Target, ribonuclease P protein component from Eubacteriales: MANFFSLKKNSEYRNVYRNGKSAANRYLVLYMFPNKGNGRRFGFSISKKVGKAVCRNRLRRILKEICRLNLDRFPDGQDYIFIVRQPSCDQDYHQLEKHLWHVFEKLNPQERL

Starting nanobody, numbered sequentially along the chain: EVQLVESGGGLVQPGGSLTLSCAASGFYLSHYRAAWYRQAPGKKRELVAGITLEEDAQYDDSVKGRFTISRDNAKNSVYLQMNSLRAEDTAVYYCARLIIRNNRWTPDVWGQGTLVTVSS

Modelled complex:
């Protein structure tokens, strides 16, 4: 069974931002970068300009739960950082899940047939 | 339970048209790439068309200009419009849900299939 892990250190975040590939939609930015066999590690960045603390805490909880419940859809051996954009505060669980998979797909484009 | 159910297959004359439907249940199809595959007698199952979450479509060269894949997320469904049908399009057509696995978009859920026969 795959385990959910969090990015903890600022240096880990900076490494992914500096060296990772990224994609964005209206609601989320996603960065991905290979790690050295550390499984799947997730970070969430939600600035104060996105909304009040209640909204930011709700968004973090929802996105974390989506990732935790869908680990098998995330390639192993990768660090993932989601940056939450301001329009996300008005979105429910289903809408946020759709936006997450949309930005994930943009970063992992369609394979040649 | 997670399911895909194809419908709309049948017998059609060369040059005719059919619309295949694929209804998803137990999950939100809007969260996945979807694709149509086909398997002719004695041949391997092959990709026909794929569609992204942004509704960008990709087609096998043999069907470009004749087939159109589309999705309707409100109906939790994906479709294949087949025009200018040829005898070589005769196959069982399968709907699939795709996830990324080993850096490739890979089917993880299949429908049961619907038969399309193109015969004069």
């Amino acid at each position: 069974m795959a385990n959910f892990f969090s990015l903890k250190k600022n240096s880990e975040y900076r490494n992914v931002y500096r060296n990772g590939k990224s994609a964005a939609n209206r609601y989320l930015v996603l960065y991905m970068f290979p790690n050295k066999g550390n499984g799947r590690r997730f970070g969430f960045s939600i600035s104060k300009k996105v909304g009040k603390a209640v909204c930011r805490n709700r968004l973090r909880r929802i996105l974390k739960e989506i990732c935790r419940l869908n680990l098998d859809r995330f390639p192993d051996g990768q660090d993932y950082i989601f940056i939450v954009r301001q329009p996300s505060c008005d979105q429910d669980y289903h809408q946020l899940e759709k936006h997450l998979w949309h930005v994930f797909e943009k970063l992992n484009p369609q394979e040649r047939l | 339970e997670v399911q895909l159910v194809e419908s709309g297959g049948g017998l059609v004359q060369p040059g005719g048209s059919l619309t295949l439907s694929c209804a998803a249940s137990g999950f939100y199809l809007s969260h996945y790439r979807a694709a149509w595959y086909r398997q002719a007698p004695g041949k391997k199952r092959e990709l026909v068309a794929g569609i992204t979450l942004e509704e960008d479509a990709q087609y096998d060269d043999s069907v470009k200009g004749r087939f159109t894949i589309s999705r309707d997320n409100a109906k939790n469904s994906v479709y294949l419009q087949m025009n200018s049908l040829r005898a070589e399009d005769t196959a069982v057509y399968y709907c699939a849900r795709l996830i990324i696995r080993n850096n490739r978009w890979t089917p993880d859920v299949w429908g049961q299939g619907t038969l399309v026969t193109v015969s004069s």

All complexes were modelled, and the binding outcomes drawn from them are predictions, not measurements.

## Mutant 1: R33Y and Q58S

With R33Y and Q58S in place, the binder was predicted to bind far worse than the starting design, which served as the first reference. In CDR1, R33 had formed a salt bridge with target E105, and in CDR2, Q58 had rested against target E111 and L113. Tyrosine removed the charge and serine shortened the reach, but the mutant could not be placed confidently on the target, and neither replacement could be singled out as the cause.

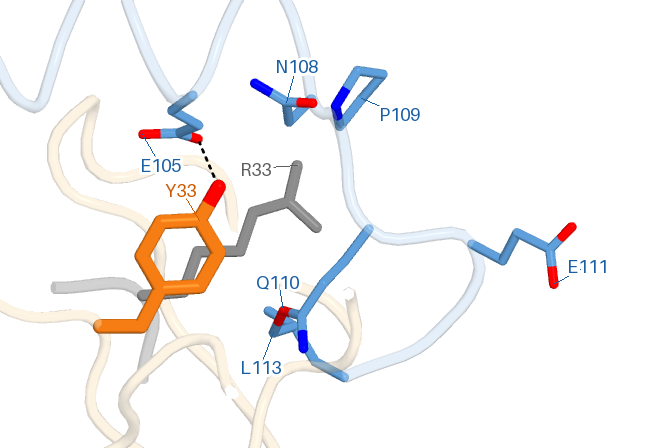
R33Y near target E105, Q110 and L113, with the old side chain in gray, the new one in orange and target residues in blue. Throughout, dashed lines are the polar contacts of just the one model drawn; the text goes by what most predictions agree on, which may be fewer bonds.

## Mutant 2: I100D

With I100D installed, the nanobody was a far inferior binder in the prediction. I100 in CDR3 had nestled against target P75, F104 and N108, whereas the aspartate version had no reliable binding pose. Proline and phenylalanine offer a nonpolar surface, so the likely penalty was stripping water from a carboxylate with little to compensate.

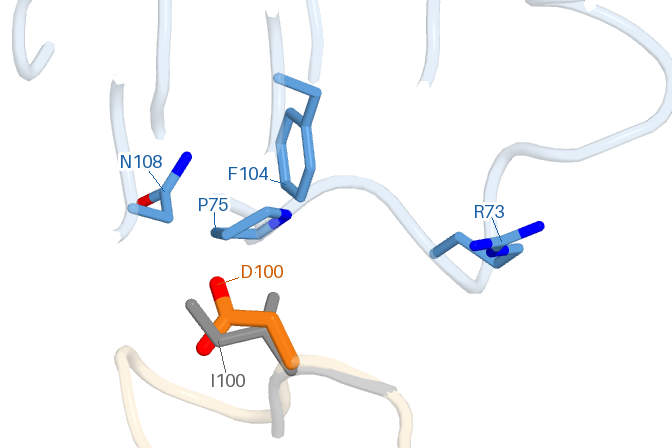
I100D laid onto the reference pose, with target R73, P75, F104 and N108.

## Mutant 3: Y28K and R104H

Compared with the reference, the binder carrying Y28K and R104H showed a large loss of predicted affinity. Y28 in CDR1 had leaned on target H94, while R104 in CDR3 had made no lasting contact. No convincing complex emerged. Loss of the aromatic ring at 28 was the more obvious suspect, although an effect of R104H on the shape of CDR3 could not be excluded.

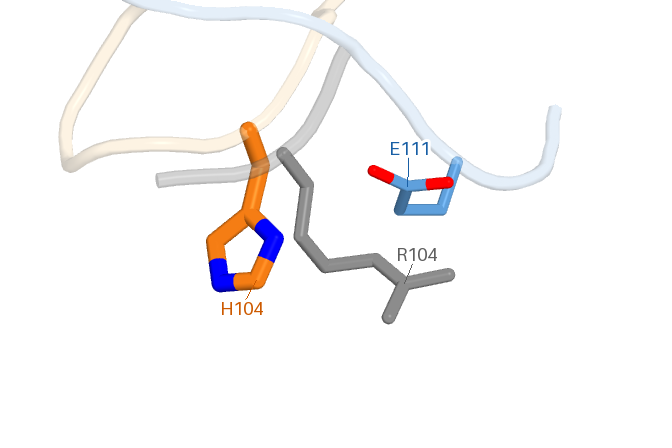
R104H shown with target E111.

## Mutant 4: H31S

With H31S, the binder was expected to bind less avidly than the reference. H31 in CDR1 had lain against target H94, E97, K98 and W101, with a hydrogen bond to H94 and another from its own backbone to target R73. The mutant's placement was uncertain. Serine can still form hydrogen bonds, but it was probably too small to cover this face of the target helix.

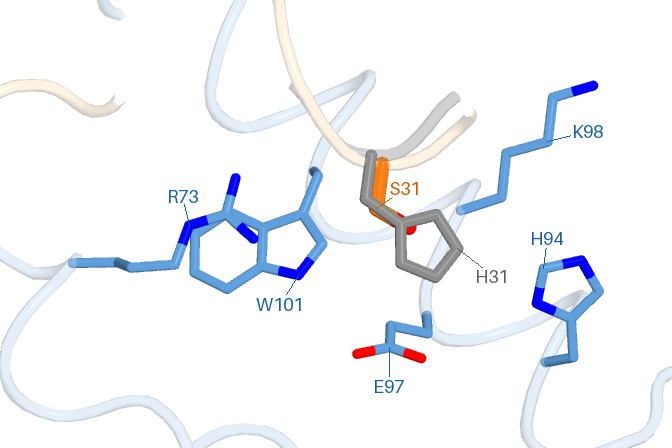
H31S among target R73, H94, E97, K98 and W101.

## Mutant 5: H31D and N103H

Under H31D and N103H, computed binding was far worse than for the reference, and no dependable pose was found. N103 in CDR3 had held no steady contact, so the direct loss fell at binder position 31. Aspartate removed the ring there and would have brought a negative charge close to target E97. That was a plausible explanation, though the two replacements were not separated.

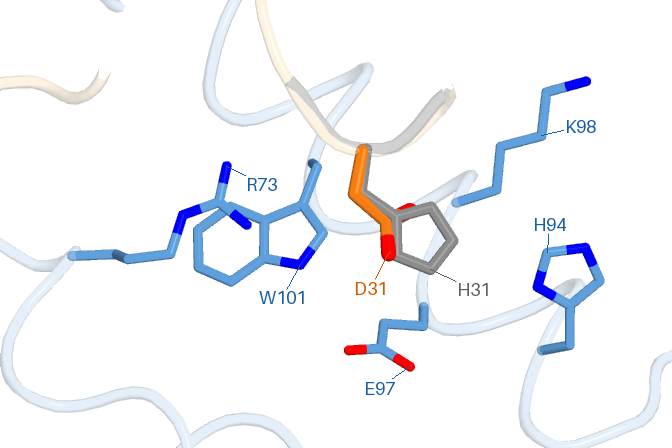
H31D laid onto the reference pose, with target H94, E97, K98 and W101.

## Mutant 6: W105Y

With W105Y in place, the binder was predicted to bind better, and this mutant became the reference. W105 in CDR3 had touched target E105, Q110 and E111 and hydrogen-bonded to the backbone of target N108. Tyrosine kept that bond and the Q110 contact but gave up the others, and binder T52 also eased away from target E105. The contacts alone did not explain the gain, although a smaller ring may have fitted more easily beside the target's C-terminal loop.

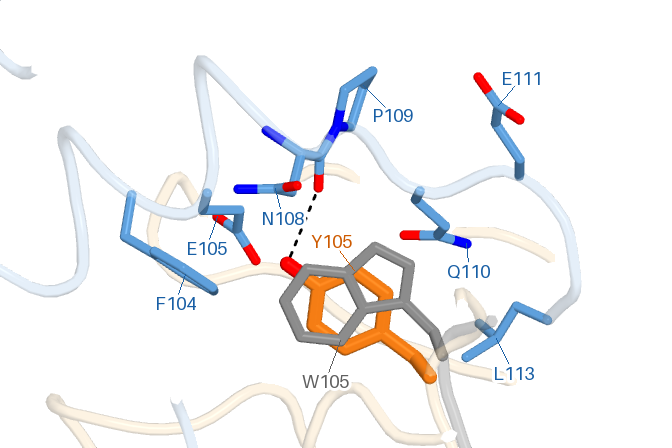
W105Y beside target E105, N108, Q110 and E111.

## Mutant 7: R33K and Y105W

With R33K and Y105W installed, the modelled binder was far inferior to the new reference and had no well-defined pose. R33 had paired with target E105, and Y105 had engaged target N108 and Q110. Restoring tryptophan undid the preceding gain, but the size of the drop suggested that lysine also did harm. A positive charge at binder position 33 was apparently not enough.

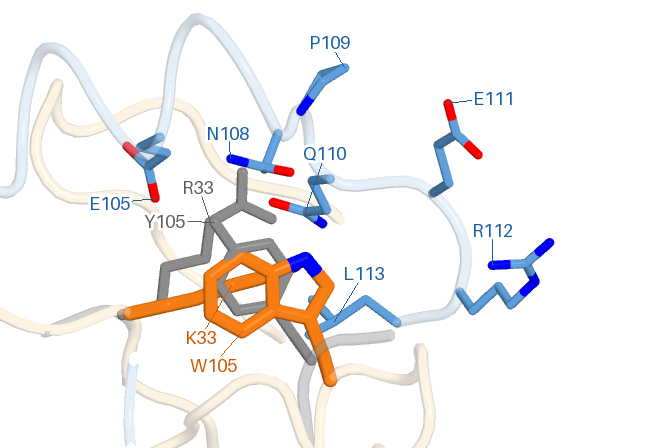
R33K and Y105W laid onto the reference pose, with target E105, N108, Q110 and E111.

## Mutant 8: Q58R and N103W

In comparison with the reference, the binder carrying Q58R and N103W gained predicted affinity, and both replacements were carried forward alongside W105Y. Q58 had touched target L113 and hydrogen-bonded to its backbone. Arginine stayed against L113 and bonded to the backbone of target E111 instead.

Where N103 had lacked a steady partner, tryptophan reached target M32, P75 and Q78, and binder I100 also picked up a contact with P75. A broad indole suits such a partly nonpolar patch, and arginine is a good donor to backbone carbonyls, so either or both may have helped.

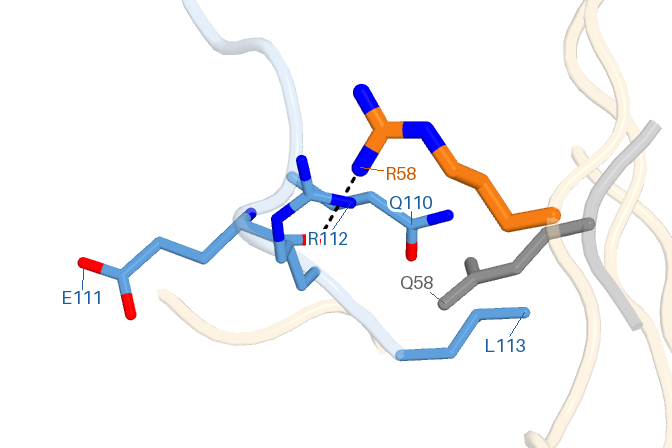
Q58R alongside target Q110, E111, R112 and L113.

## Mutant 9: H31Y

With H31Y, the binder was expected to bind far less avidly than the reference. Histidine had still been hydrogen-bonded to target R73 and H94 and seated against target E97, K98 and W101, but the tyrosine mutant could not be positioned with confidence. An aromatic ring alone did not suffice, perhaps because tyrosine is longer and puts its polar group in a different place.

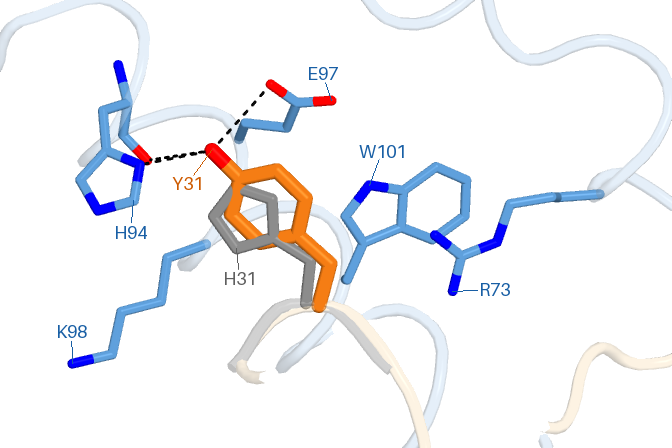
H31Y among target R73, H94, E97, K98 and W101.

## Mutant 10: L53M and Y105H

Under L53M and Y105H, predicted binding was worse than for the reference. In CDR2, methionine retained leucine's contacts with target W101, H102 and E105, but the hydrogen bond from the binder backbone to E105 disappeared. Histidine preserved tyrosine's bond to the target N108 backbone and its contact with target Q110, while binder I100 lost target P75. These small losses may have added up, and their division between the replacements was unknown.

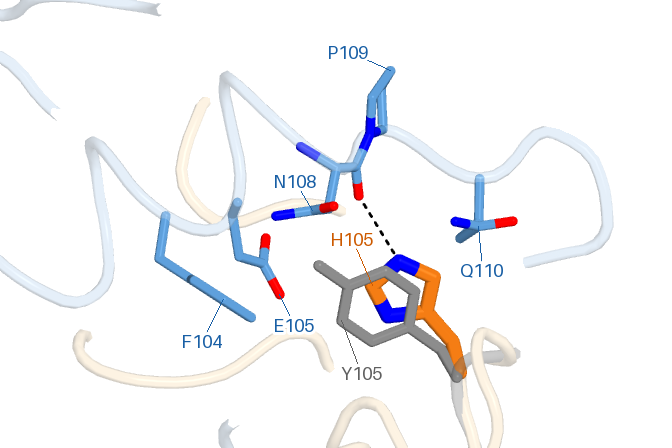
Y105H beside target F104, E105, N108 and Q110.

## Mutant 11: G50E

With G50E in place, the binder was computed to bind far worse than the reference. G50 in CDR2 had only grazed target L113, and glutamate found no stable partner. Binder R58 lost its packing against L113, and a new contact between binder S30 and target K98 did not make up the difference. Glycine probably left room for the end of the target chain, which a larger, charged side chain disturbed.

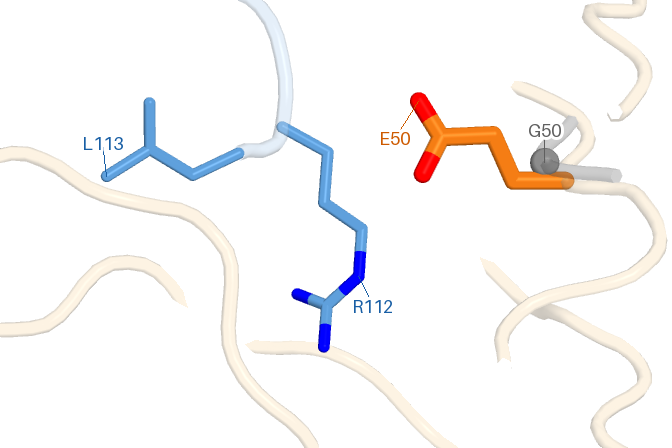
G50E shown with target R112 and L113.

## Mutant 12: L53Y

With L53Y installed, the nanobody was predicted to be a far poorer binder than the reference. Leucine had fitted against target W101, H102 and E105, with its backbone bonded to E105, and tyrosine gave no trustworthy complex. Together with the methionine mutant, this suggested that the helix surface preferred a compact, branched side chain to a longer or bulkier one.

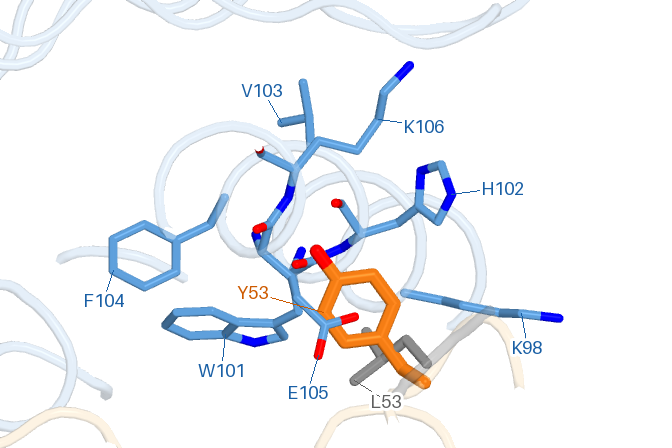
L53Y laid onto the reference pose, with target W101, H102, E105 and K106.

## Mutant 13: H31Q

Relative to the reference, the binder carrying H31Q showed a large loss of computed affinity, and its pose was unresolved. Glutamine can mimic some of histidine's hydrogen bonding, but it is more flexible and lacks the ring that had lain on target H94, E97, K98 and W101. The series at binder position 31 pointed to a need for histidine's particular combination of size, flatness and polarity.

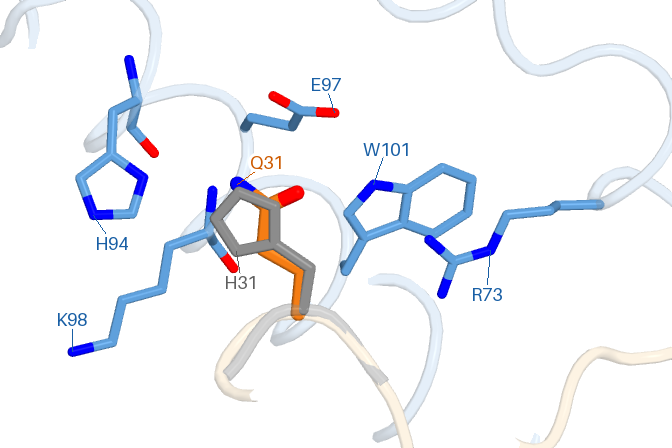
H31Q laid onto the reference pose, with target R73, H94, E97, K98 and W101.

## Mutant 14: Y28D

With Y28D, the binder was expected to hold the target far less avidly than the reference did. Tyrosine had packed against target H94, and with aspartate no credible placement remained. This single replacement supported the suspicion raised by Y28K. Neither charge had worked at this position, so the aromatic surface was probably what mattered.

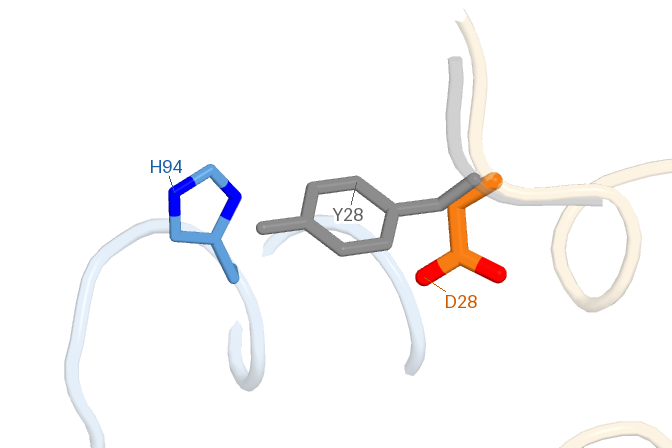
Y28D next to target H94.

## Mutant 15: Y105N

Under Y105N, modelled binding was far worse than for the reference. Asparagine still touched target Q110 but lacked tyrosine's hydrogen bond to the target N108 backbone, and binder I100 parted from target P75. The short amide likely could not fill the space that tyrosine, tryptophan and histidine had each occupied with a ring.

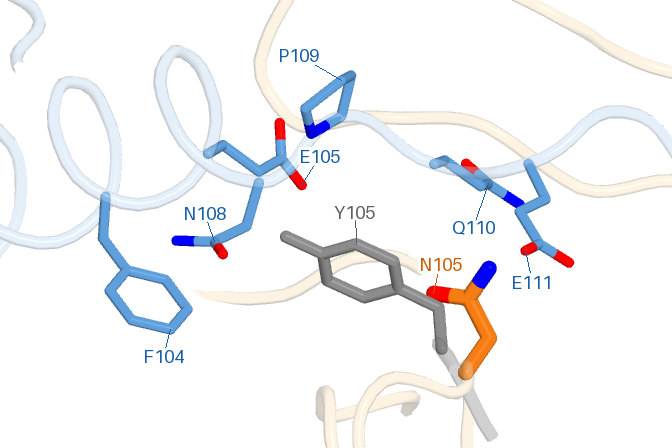
Y105N beside target E105, N108, P109 and Q110.

## Mutant 16: T52E and R58Y

With T52E and R58Y in place, the binder was predicted to bind far worse than the reference, with no settled pose. T52 in CDR2 had just brushed target E105, while R58 had bonded to the target E111 backbone and rested on target L113. Glutamate may have been repelled by E105, and tyrosine may have been unable to reproduce arginine's bond, but neither effect was isolated.

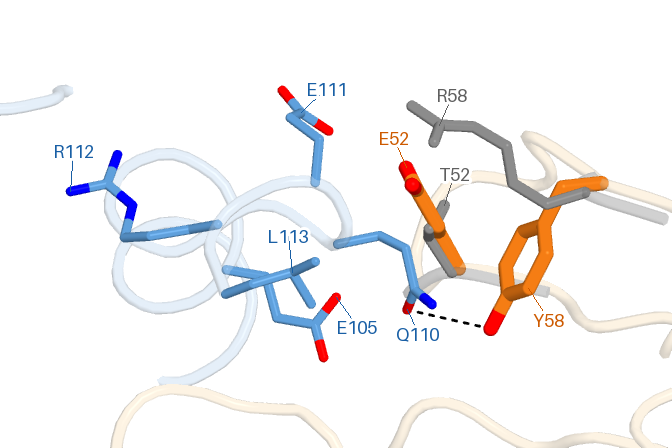
T52E and R58Y with target E105, Q110, E111 and L113.

## Mutant 17: R33S

With R33S installed, the nanobody was a far superior binder in the prediction and became the reference. Arginine had made a salt bridge with target E105 and a hydrogen bond to target Q110, whereas serine simply hydrogen-bonded to E105.

The surrounding interface shifted. Binder S30, E54 and I100 gained contacts with target K98, K106 and E105, respectively. Binder H31 lost target W101, I100 lost target P75, and Y105 gave up its bond to the target N108 backbone. A small polar side chain may have let the binder settle more favorably around E105, which would also fit the poor showing of the mutants with tyrosine or lysine here.

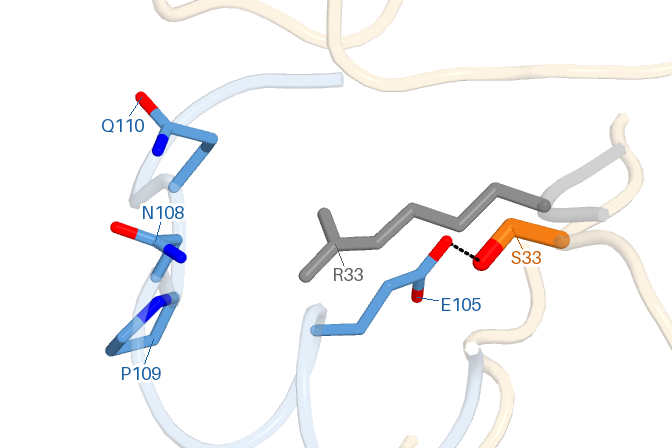
R33S near target E105, N108, P109 and Q110.

## Final design and target preferences

The best design combined R33S, Q58R, N103W and W105Y. Its interface was modelled with confidence, and it was predicted to bind far better than the start.

Final sequence: EVQLVESGGGLVQPGGSLTLSCAASGFYLSHYSAAWYRQAPGKKRELVAGITLEEDARYDDSVKGRFTISRDNAKNSVYLQMNSLRAEDTAVYYCARLIIRNWRYTPDVWGQGTLVTVSS

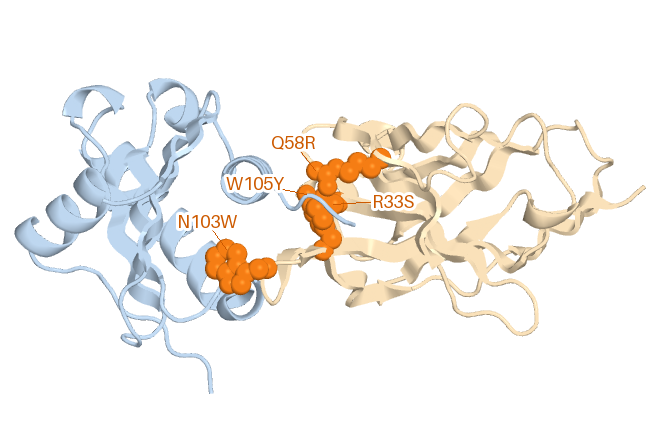
The whole final complex, with the target in pale blue, the binder in pale orange and side chains that differ from the start as orange spheres.

Along the target helix from H94 to K106, the predictions favored a binder with an aromatic ring at 28, histidine at 31, a compact leucine at 53 and a small hydrogen-bonding serine at 33. Around target P75 and F104, they favored nonpolar isoleucine at binder position 100. Against the target's C-terminal loop, they preferred tyrosine at binder position 105 and glycine at 50. Binder R58, bonded to that loop's backbone, and W103, against target P75 and Q78, were favored as a pair.

The predictions argued against acidic side chains at binder positions 28, 50 and 100, every tested substitute for H31, a bulky ring at 53 and a short amide at 105. Opposite target E105, they favored a small neutral hydrogen-bond partner over a long cation, even at the cost of a salt bridge.